Mutations in a minibinder designed against a Pseudoalteromonas hydroxylase domain protein

The target is an aspartyl/asparaginyl/proline hydroxylase domain-containing protein, possibly a single domain of it: MDFPKFKEIFDNWRLISQELANLDAPVMEVNRVGKSHVEVYQDILSQVMSGKEYGWVKGWDDEKENNNWLQLALVIHDQKMEFLNGKLDKTMEMLGRLKGIKVCALVKMKSRTILHMHQHPEIDSENLLQLHLTLDAPETQNYNYLNVNGEFRQHKVGEPIIFNGANDHFALNESLGNRTILYMEFAKED

The starting design is an 85-residue minibinder: MSEAVRDIKEVVESLFSKHSEFKDVLKKFAEELEKSDLSDEDKIKELMKKVKEYIEKKKGSSDKEGLWLLKLFLKMLKDIEEELQ

Predicted starting complex, target first:
Amino acid sequence: MDFPKFKEIFDNWRLISQELANLDAPVMEVNRVGKSHVEVYQDILSQVMSGKEYGWVKGWDDEKENNNWLQLALVIHDQKMEFLNGKLDKTMEMLGRLKGIKVCALVKMKSRTILHMHQHPEIDSENLLQLHLTLDAPETQNYNYLNVNGEFRQHKVGEPIIFNGANDHFALNESLGNRTILYMEFAKED
Amino acid sequence: MSEAVRDIKEVVESLFSKHSEFKDVLKKFAEELEKSDLSDEDKIKELMKKVKEYIEKKKGSSDKEGLWLLKLFLKMLKDIEEELQ
């Protein structure tokens, strides 16, 4: 399946990786207890409006305390999160030319992390797909994998993975370093 | 002992964190081999043999994720063995 709308993003992954390497954003404090994703991001925006610096947010975890992976949202429902003070400008310009983005984020997964098997049935019901474009990963013994319904695909820098997360899937990083991807949930238009 | 060999128990703990039966068996294999007088290379070879046998024993398991992770773990061990050569 080809996605020509991502040609600019895929051809220019090095520019995205370069901007990521220069990004110096804090980890934000958010209260997740009893809150939906929408409610968490409303809190994040409220903090930014009150003067806090926009930055990384800990990922959703089925277990209690988890700071093993971080997210930095860039686009939500086609609206750009323009709070990075000129960081990621080229990335945000490229993303701004896309339509049908439900969410786009940088996702950092720490060493020795597994996100166990789960499903997102809303991917099917909302006619979406998911993208992982690897921007940074260890050069040697890169044990970063996505598994979709039993098929392992390695996260390799510059190589995109597109998949349907309504199927059984899980992801892991069993390398000695962190791995960062550009993550997207997007409409199947083409 | 190489860093890769020292990491095996940490990998087992994280990779099989929700697969306690598999985790406990693999930790036991690693602990037994750690106490042996074998070289690092021979420890990895023996561990690979034990994991291969365990995969065959468990191939009827309903734990699909765990079985897929066992096969990935075996691939990681093969990579470590090749590094030690």

The target site comprises strands bearing I114, Y145, F152, F170 and L172, together with the charged R112 and loop residues including H116, M117, Q141, Y143 and E174. The binder meets it with helix 1, the following loop and helix 4. All mutations are in the binder, and residues numbered above 85 are the target's. Structures and outcomes alike are computed, so the verdicts reflect predicted interface scores and no measured affinity.

Step 1. L15→R and E65→F make a far poorer predicted binder than the starting design, which remains the running best. No reliable bound model emerges. L15 in helix 1 lies against L172 and E174, while E65 in helix 4 hydrogen-bonds to H116 and the M117 backbone. Arginine brings charge to a partly nonpolar patch, and phenylalanine cannot make those bonds, so either could be responsible.

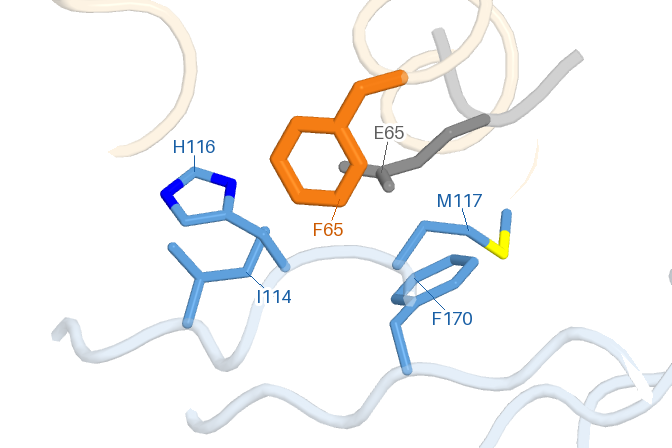
Binder E65→F near target H116, M117 and F170, with the old side chain gray, the new one orange and target residues blue. Throughout, dashed lines are the polar contacts of just the one model drawn; the text follows the consensus of the predictions, so the two can differ.

Step 2. With L15→M, L69→K and M76→Q, predicted binding is reduced. M15 keeps the backbone hydrogen bond to E174 but leaves L172. In helix 4, K69 trades leucine's contact with I114 for a hydrogen bond to H116, and Q76 still touches Y143. Binder S17 loses its own bond to H116, and K18 its salt bridge to target E63. Placing a charge beside nonpolar I114 and F170 may be part of the cost.

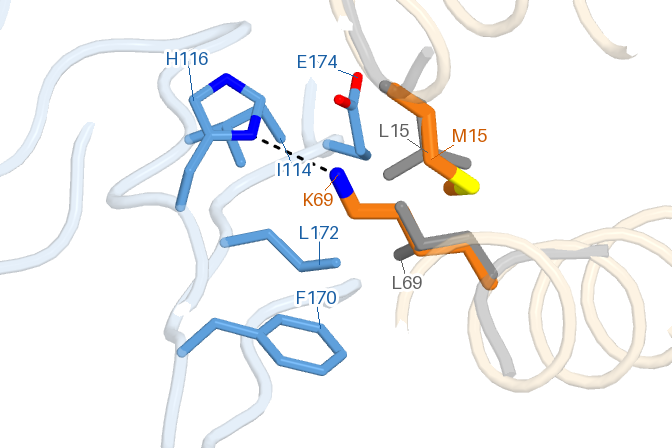
Binder L15→M and L69→K near target I114, H116, F170, L172 and E174.

Step 3. L15→A with W68→Y is superior by the score and becomes the running best. A15 gives up L172 but retains the E174 bond, which needs only its backbone. Y68 in helix 4 keeps tryptophan's contacts with G150, F152 and F170, exchanging N149 for M117. Binder K18 loses its salt bridge and D79 its bond to Y143. Smaller side chains may let the helices seat better, though neither mutation can be credited alone.

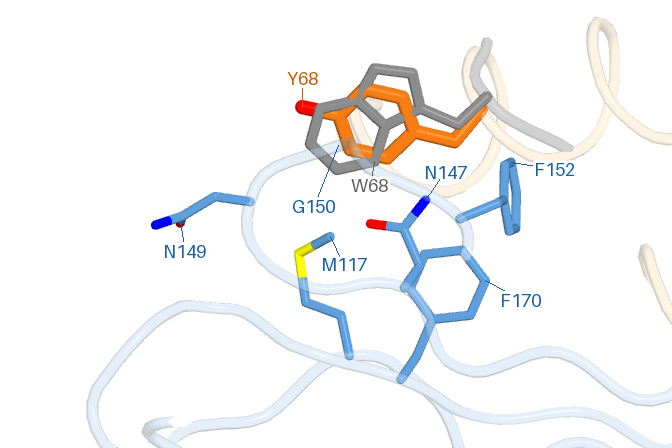
Binder W68→Y among target M117, N149, G150, F152 and F170.

Step 4. D7→F and K75→I leave predicted binding essentially unchanged and are not retained. In helix 1, F7 replaces a salt bridge to R112 with nonpolar contact against Y143 and L176, possibly an even trade. Position 75 in helix 4 only grazes Y145 either way. Binder D79 regains its hydrogen bond to Y143 as E83 loses one to Q141.

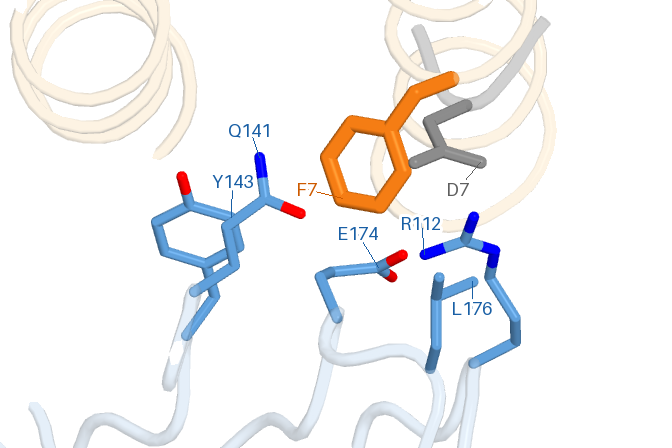
Binder D7→F near target R112, Y143 and L176.

Step 5. The variant carrying A15→Y and E65→F is expected to be a much weaker binder and is discarded. It has no dependable docked structure. Tyrosine may crowd the close approach of A15 to E174, and phenylalanine again removes the hydrogen bonds of E65. The resemblance to step 1 casts suspicion on F65, but both variants also enlarge position 15.

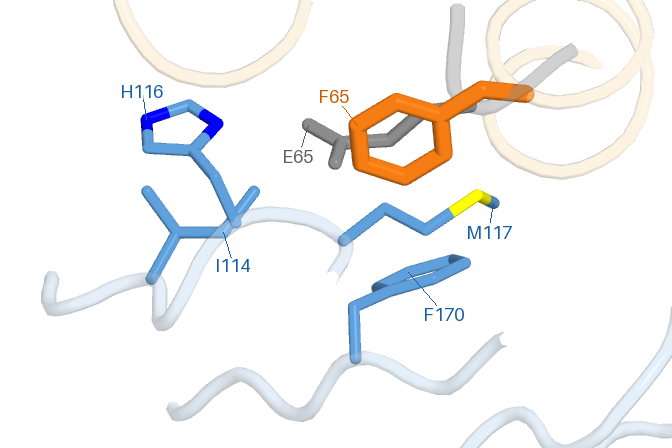
Binder E65→F beside target I114, H116, M117 and F170.

Step 6. Y68→R, L72→I and K75→L together are far inferior by the score, and the binder cannot be placed with confidence. In the running best, Y68 and L72 cover the hydrophobic middle of the site, sharing F152, with L72 also reaching Y145 and L172. Arginine puts a charge there, and isoleucine branches closer to the helix backbone than leucine. Either seems more disruptive than the change at peripheral position 75.

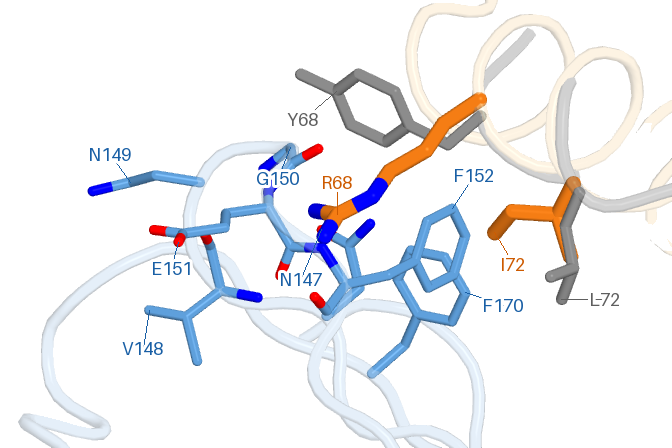
Binder Y68→R and L72→I near target G150, F152 and F170, with the variant overlaid on the earlier design's pose.

Step 7. Predicted binding falls sharply with K18→N, L72→N and E83→N, and no trustworthy complex is obtained. Shorter side chains may miss the contact of loop residue K18 with H116 and the bond from E83, in helix 4, to Q141. N72 would also set a polar amide against Y145, F152 and L172, a plausible but unproven main cause.

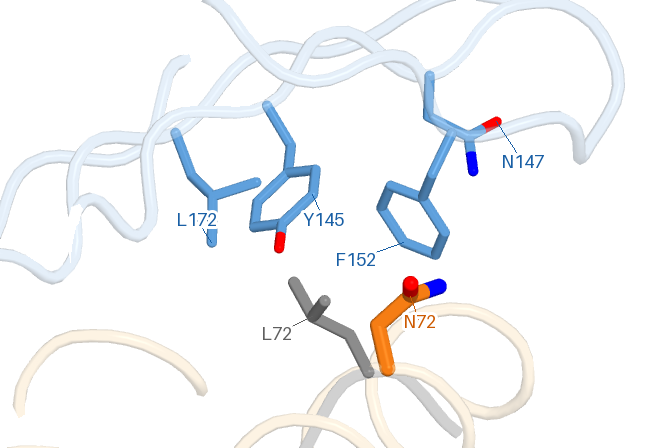
Binder L72→N near target Y145, F152 and L172, with the variant overlaid on the earlier design's pose.

Step 8. V25→A and L72→G give a poorer predicted binder. Position 25 in helix 2 has no consistent target contact before or after. G72 only brushes F152, and binder Y68 loses that ring too. New contacts from binder K64 to M117 and D79 to Y145 apparently do not compensate. The emptied hydrophobic patch is the likelier explanation, although either mutation could also loosen the binder's fold.

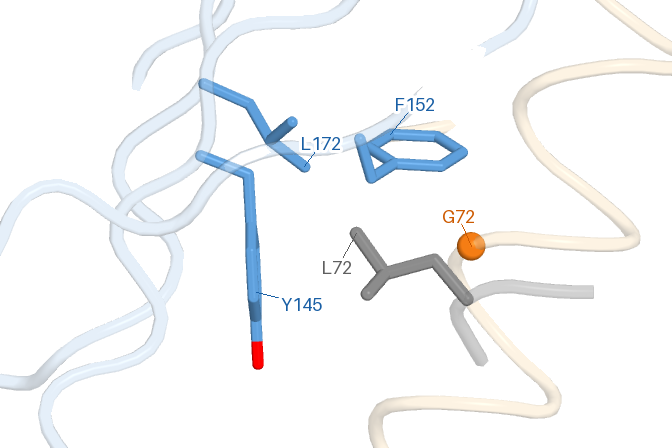
Binder L72→G facing target Y145, F152 and L172.

Step 9. E65→R combined with D79→S greatly reduces predicted binding, leaving the binding mode unresolved. D79 in helix 4 scarcely reaches Y143 in the running best, so attention falls on position 65. Arginine is longer and oppositely charged, and its side chain donates hydrogen bonds where glutamate accepts them, which probably suits H116 and the M117 backbone poorly.

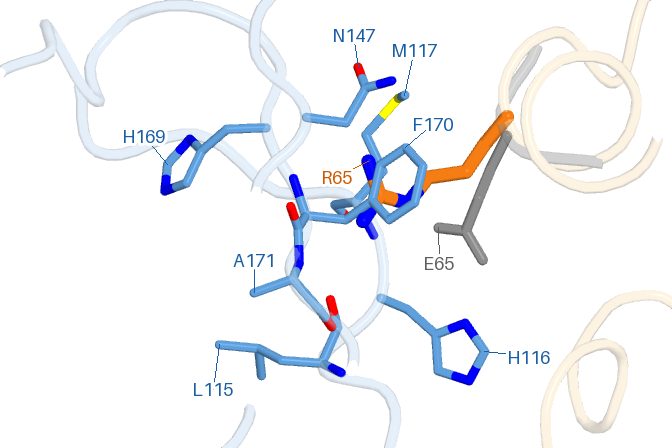
Binder E65→R near target H116, M117 and F170, with the variant overlaid on the earlier design's pose.

Step 10. E65→K and D79→E also produce a much poorer predicted binder, again without a credible bound arrangement. The mutation at 79 conserves charge at a marginal contact, whereas lysine removes the carboxylate facing H116 and M117. Together with step 9, this suggests that the loop disfavors a positive side chain at 65.

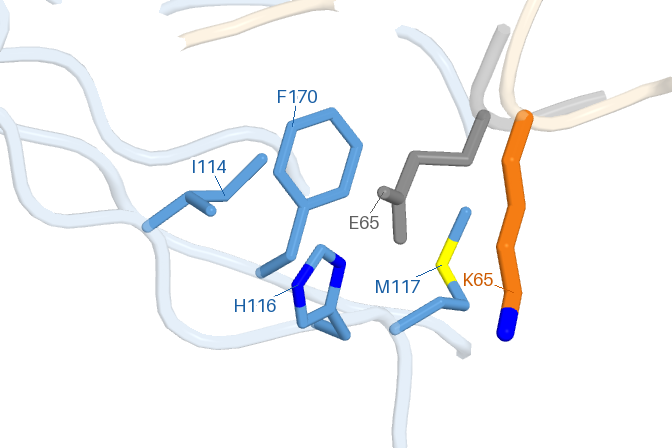
Binder E65→K near target I114, H116, M117 and F170.

Step 11. With V11→I, K71→I and M76→I, predicted binding is improved, and all three enter the running best. I11 in helix 1 rests against E174 as valine does, I76 keeps methionine's contact with Y143, and position 71 in helix 4 still has no steady partner. Binder E10 gains contact with R112. These modest differences do not clearly explain the gain, which may reflect a subtle adjustment of the helices.

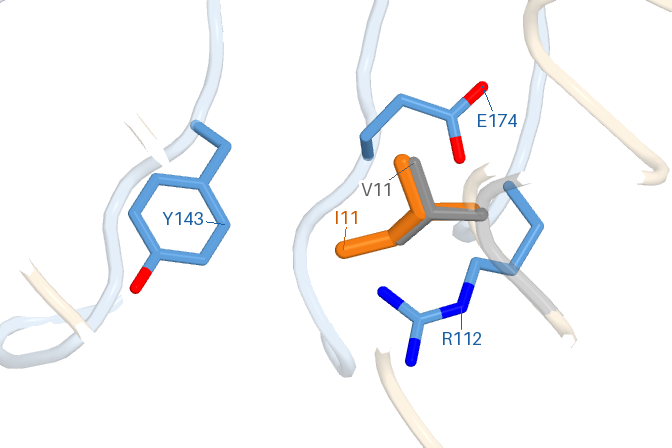
Binder V11→I near target R112, Y143 and E174.

Step 12. K75→I and I80→M are about level with the running best by the score and are not carried forward. I75 has less contact with Y145 than lysine, while the longer M80 in helix 4 lies more fully against Y143. Binder D79 gains a bond to Y143 and E83 leaves Q141. As in step 4, exchanges along this edge appear to balance.

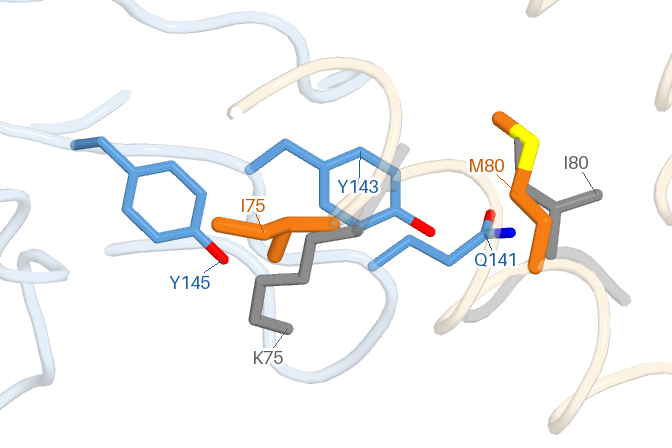
Binder I80→M and K75→I near target Q141, Y143 and Y145.

Step 13. S17→Y, K75→H and I76→N yield what is expected to be a far weaker binder. Y17 in the loop keeps serine's hydrogen bond to H116 and adds contact with I114. H75 withdraws from Y145, to which N76 now hydrogen-bonds. Meanwhile binder E10 loses contact with R112, and S14 its bond to the R112 backbone. The bulky tyrosine may disturb helix 1, or position 76 may miss its nonpolar side chain.

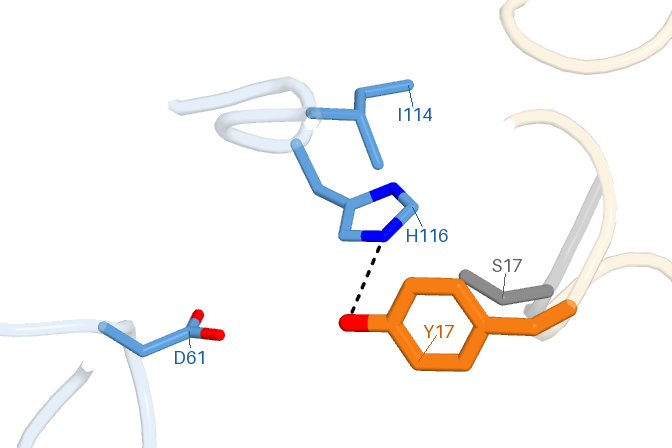
Binder S17→Y near target D61, I114 and H116.

Step 14. L69→V and I76→V make little difference to predicted binding, so the running best stands. V69 no longer reaches I114 but stays against F170, and V76 still meets Y143. Binder D79 again bonds to Y143 as E83 releases Q141. Both positions seem to tolerate a smaller side chain that remains nonpolar.

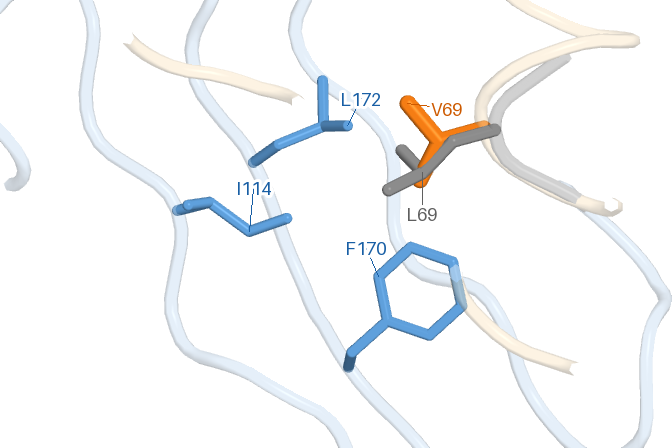
Binder L69→V near target I114, F170 and L172.

Step 15. The combination of E10→Q, S17→I and I76→Y is inferior by the score. Q10 in helix 1 reduces a salt bridge with R112 to a hydrogen bond, and I17 cannot bond to H116. The larger Y76 extends from Y143 to hydrogen-bond with E174. The binder shifts on the target, and its D7 and S14 lose bonds to R112. The new interactions apparently fail to replace those anchoring helix 1.

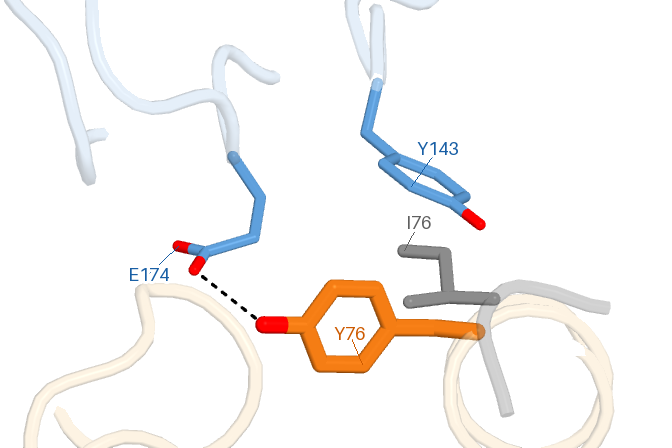
Binder I76→Y beside target Y143 and E174.

Step 16. K18→R, E65→L and L72→F make a poorer predicted binder. R18 touches H116 as lysine does. L65 preserves contact with H116, M117 and F170 but forfeits glutamate's hydrogen bonds. F72 spreads onto Y143 and E174, while binder Y68 loses F152 and S17 its bond to H116. Wider coverage at 72 may fail to offset the missing polar bonds, or may itself displace neighbors.

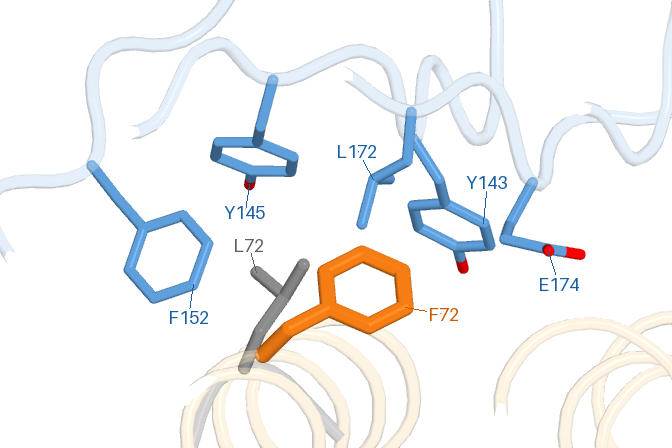
Binder L72→F among target Y143, Y145, F152, L172 and E174.

Step 17. A15→L, Y68→F and D79→F markedly reduce predicted binding. L15 regains L172, F68 keeps all of tyrosine's partners, and F79 reaches Q141 and Y143. Elsewhere, binder E10 loses contact with R112, I11 with E174, and S17 its bond to H116. Added bulk may unseat helix 1, but leucine is accommodated at 15 in the starting design, and the contacts do not fully explain so large a drop.

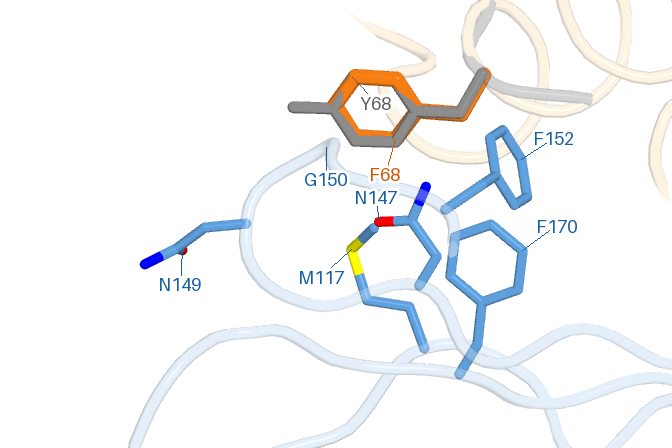
Binder Y68→F near target M117, G150, F152 and F170.

Step 18. The variant with S14→G and A15→H is far inferior by the score. G14 in helix 1 loses serine's hydrogen bonds to E174 and the R112 backbone, and only skims I114. H15 touches T113, I114 and L172 and bonds to E174, yet binder E10 loses contact with R112 and S17 its bond to H116. Loss of the serine hydroxyl, glycine's flexibility and crowding by histidine could all contribute.

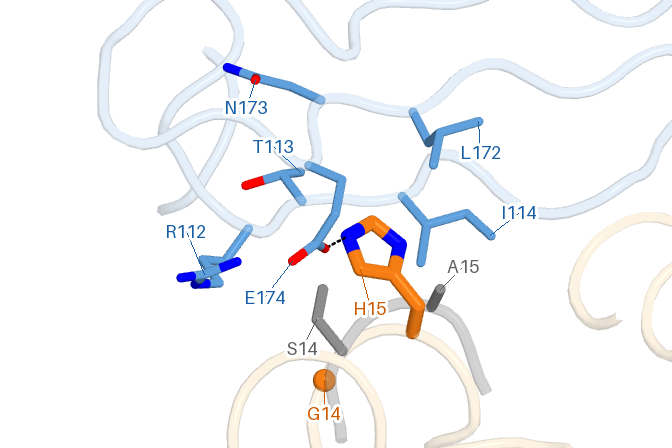
Binder A15→H and S14→G near target R112, T113, I114, L172 and E174.

The best design overall comes from step 11 and carries V11→I, L15→A, W68→Y, K71→I and M76→I. It is a better predicted binder than the start, with a confidently modelled interface.

Its sequence is: MSEAVRDIKEIVESAFSKHSEFKDVLKKFAEELEKSDLSDEDKIKELMKKVKEYIEKKKGSSDKEGLYLLILFLKILKDIEEELQ

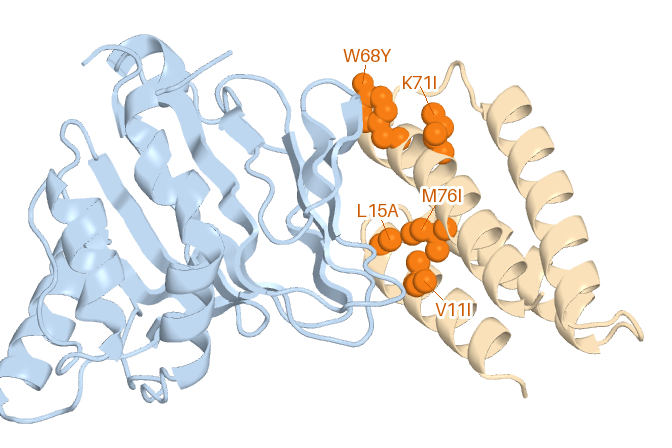
The whole final complex, with the target pale blue, the binder pale orange and side chains that differ from the start as orange spheres.

The predictions favor a hydrophobic center on helix 4 flanked by specific polar bonds, although mutations always come in groups and individual preferences are therefore inferred. In the center, they favor leucine at binder position 72 against Y145, F152 and L172, and tyrosine at 68 against M117, F152 and F170. Moderately sized nonpolar residues suit 69, against F170, and 76, against Y143. Binder E65 is best kept for its hydrogen bonds to H116 and the M117 backbone, since every variant replacing it scores lower.

On helix 1 and its loop, the predictions favor isoleucine at 11 and a small residue at 15 beside E174, serine at 14 to link R112 and E174, and serine at 17 for H116. Acidic residues at 7 and 10 complement R112, though phenylalanine appears tolerable at 7, and the edge formed by 75 and 80 also allows some variation. The predictions disfavor positive charge at 65, 68 or 69, glycine or a polar side chain at 72, glycine at 14, and bulky residues at 15 or 17. Extra contacts from a larger side chain bring no predicted benefit in these variants when the bonds to R112 or H116 are lost.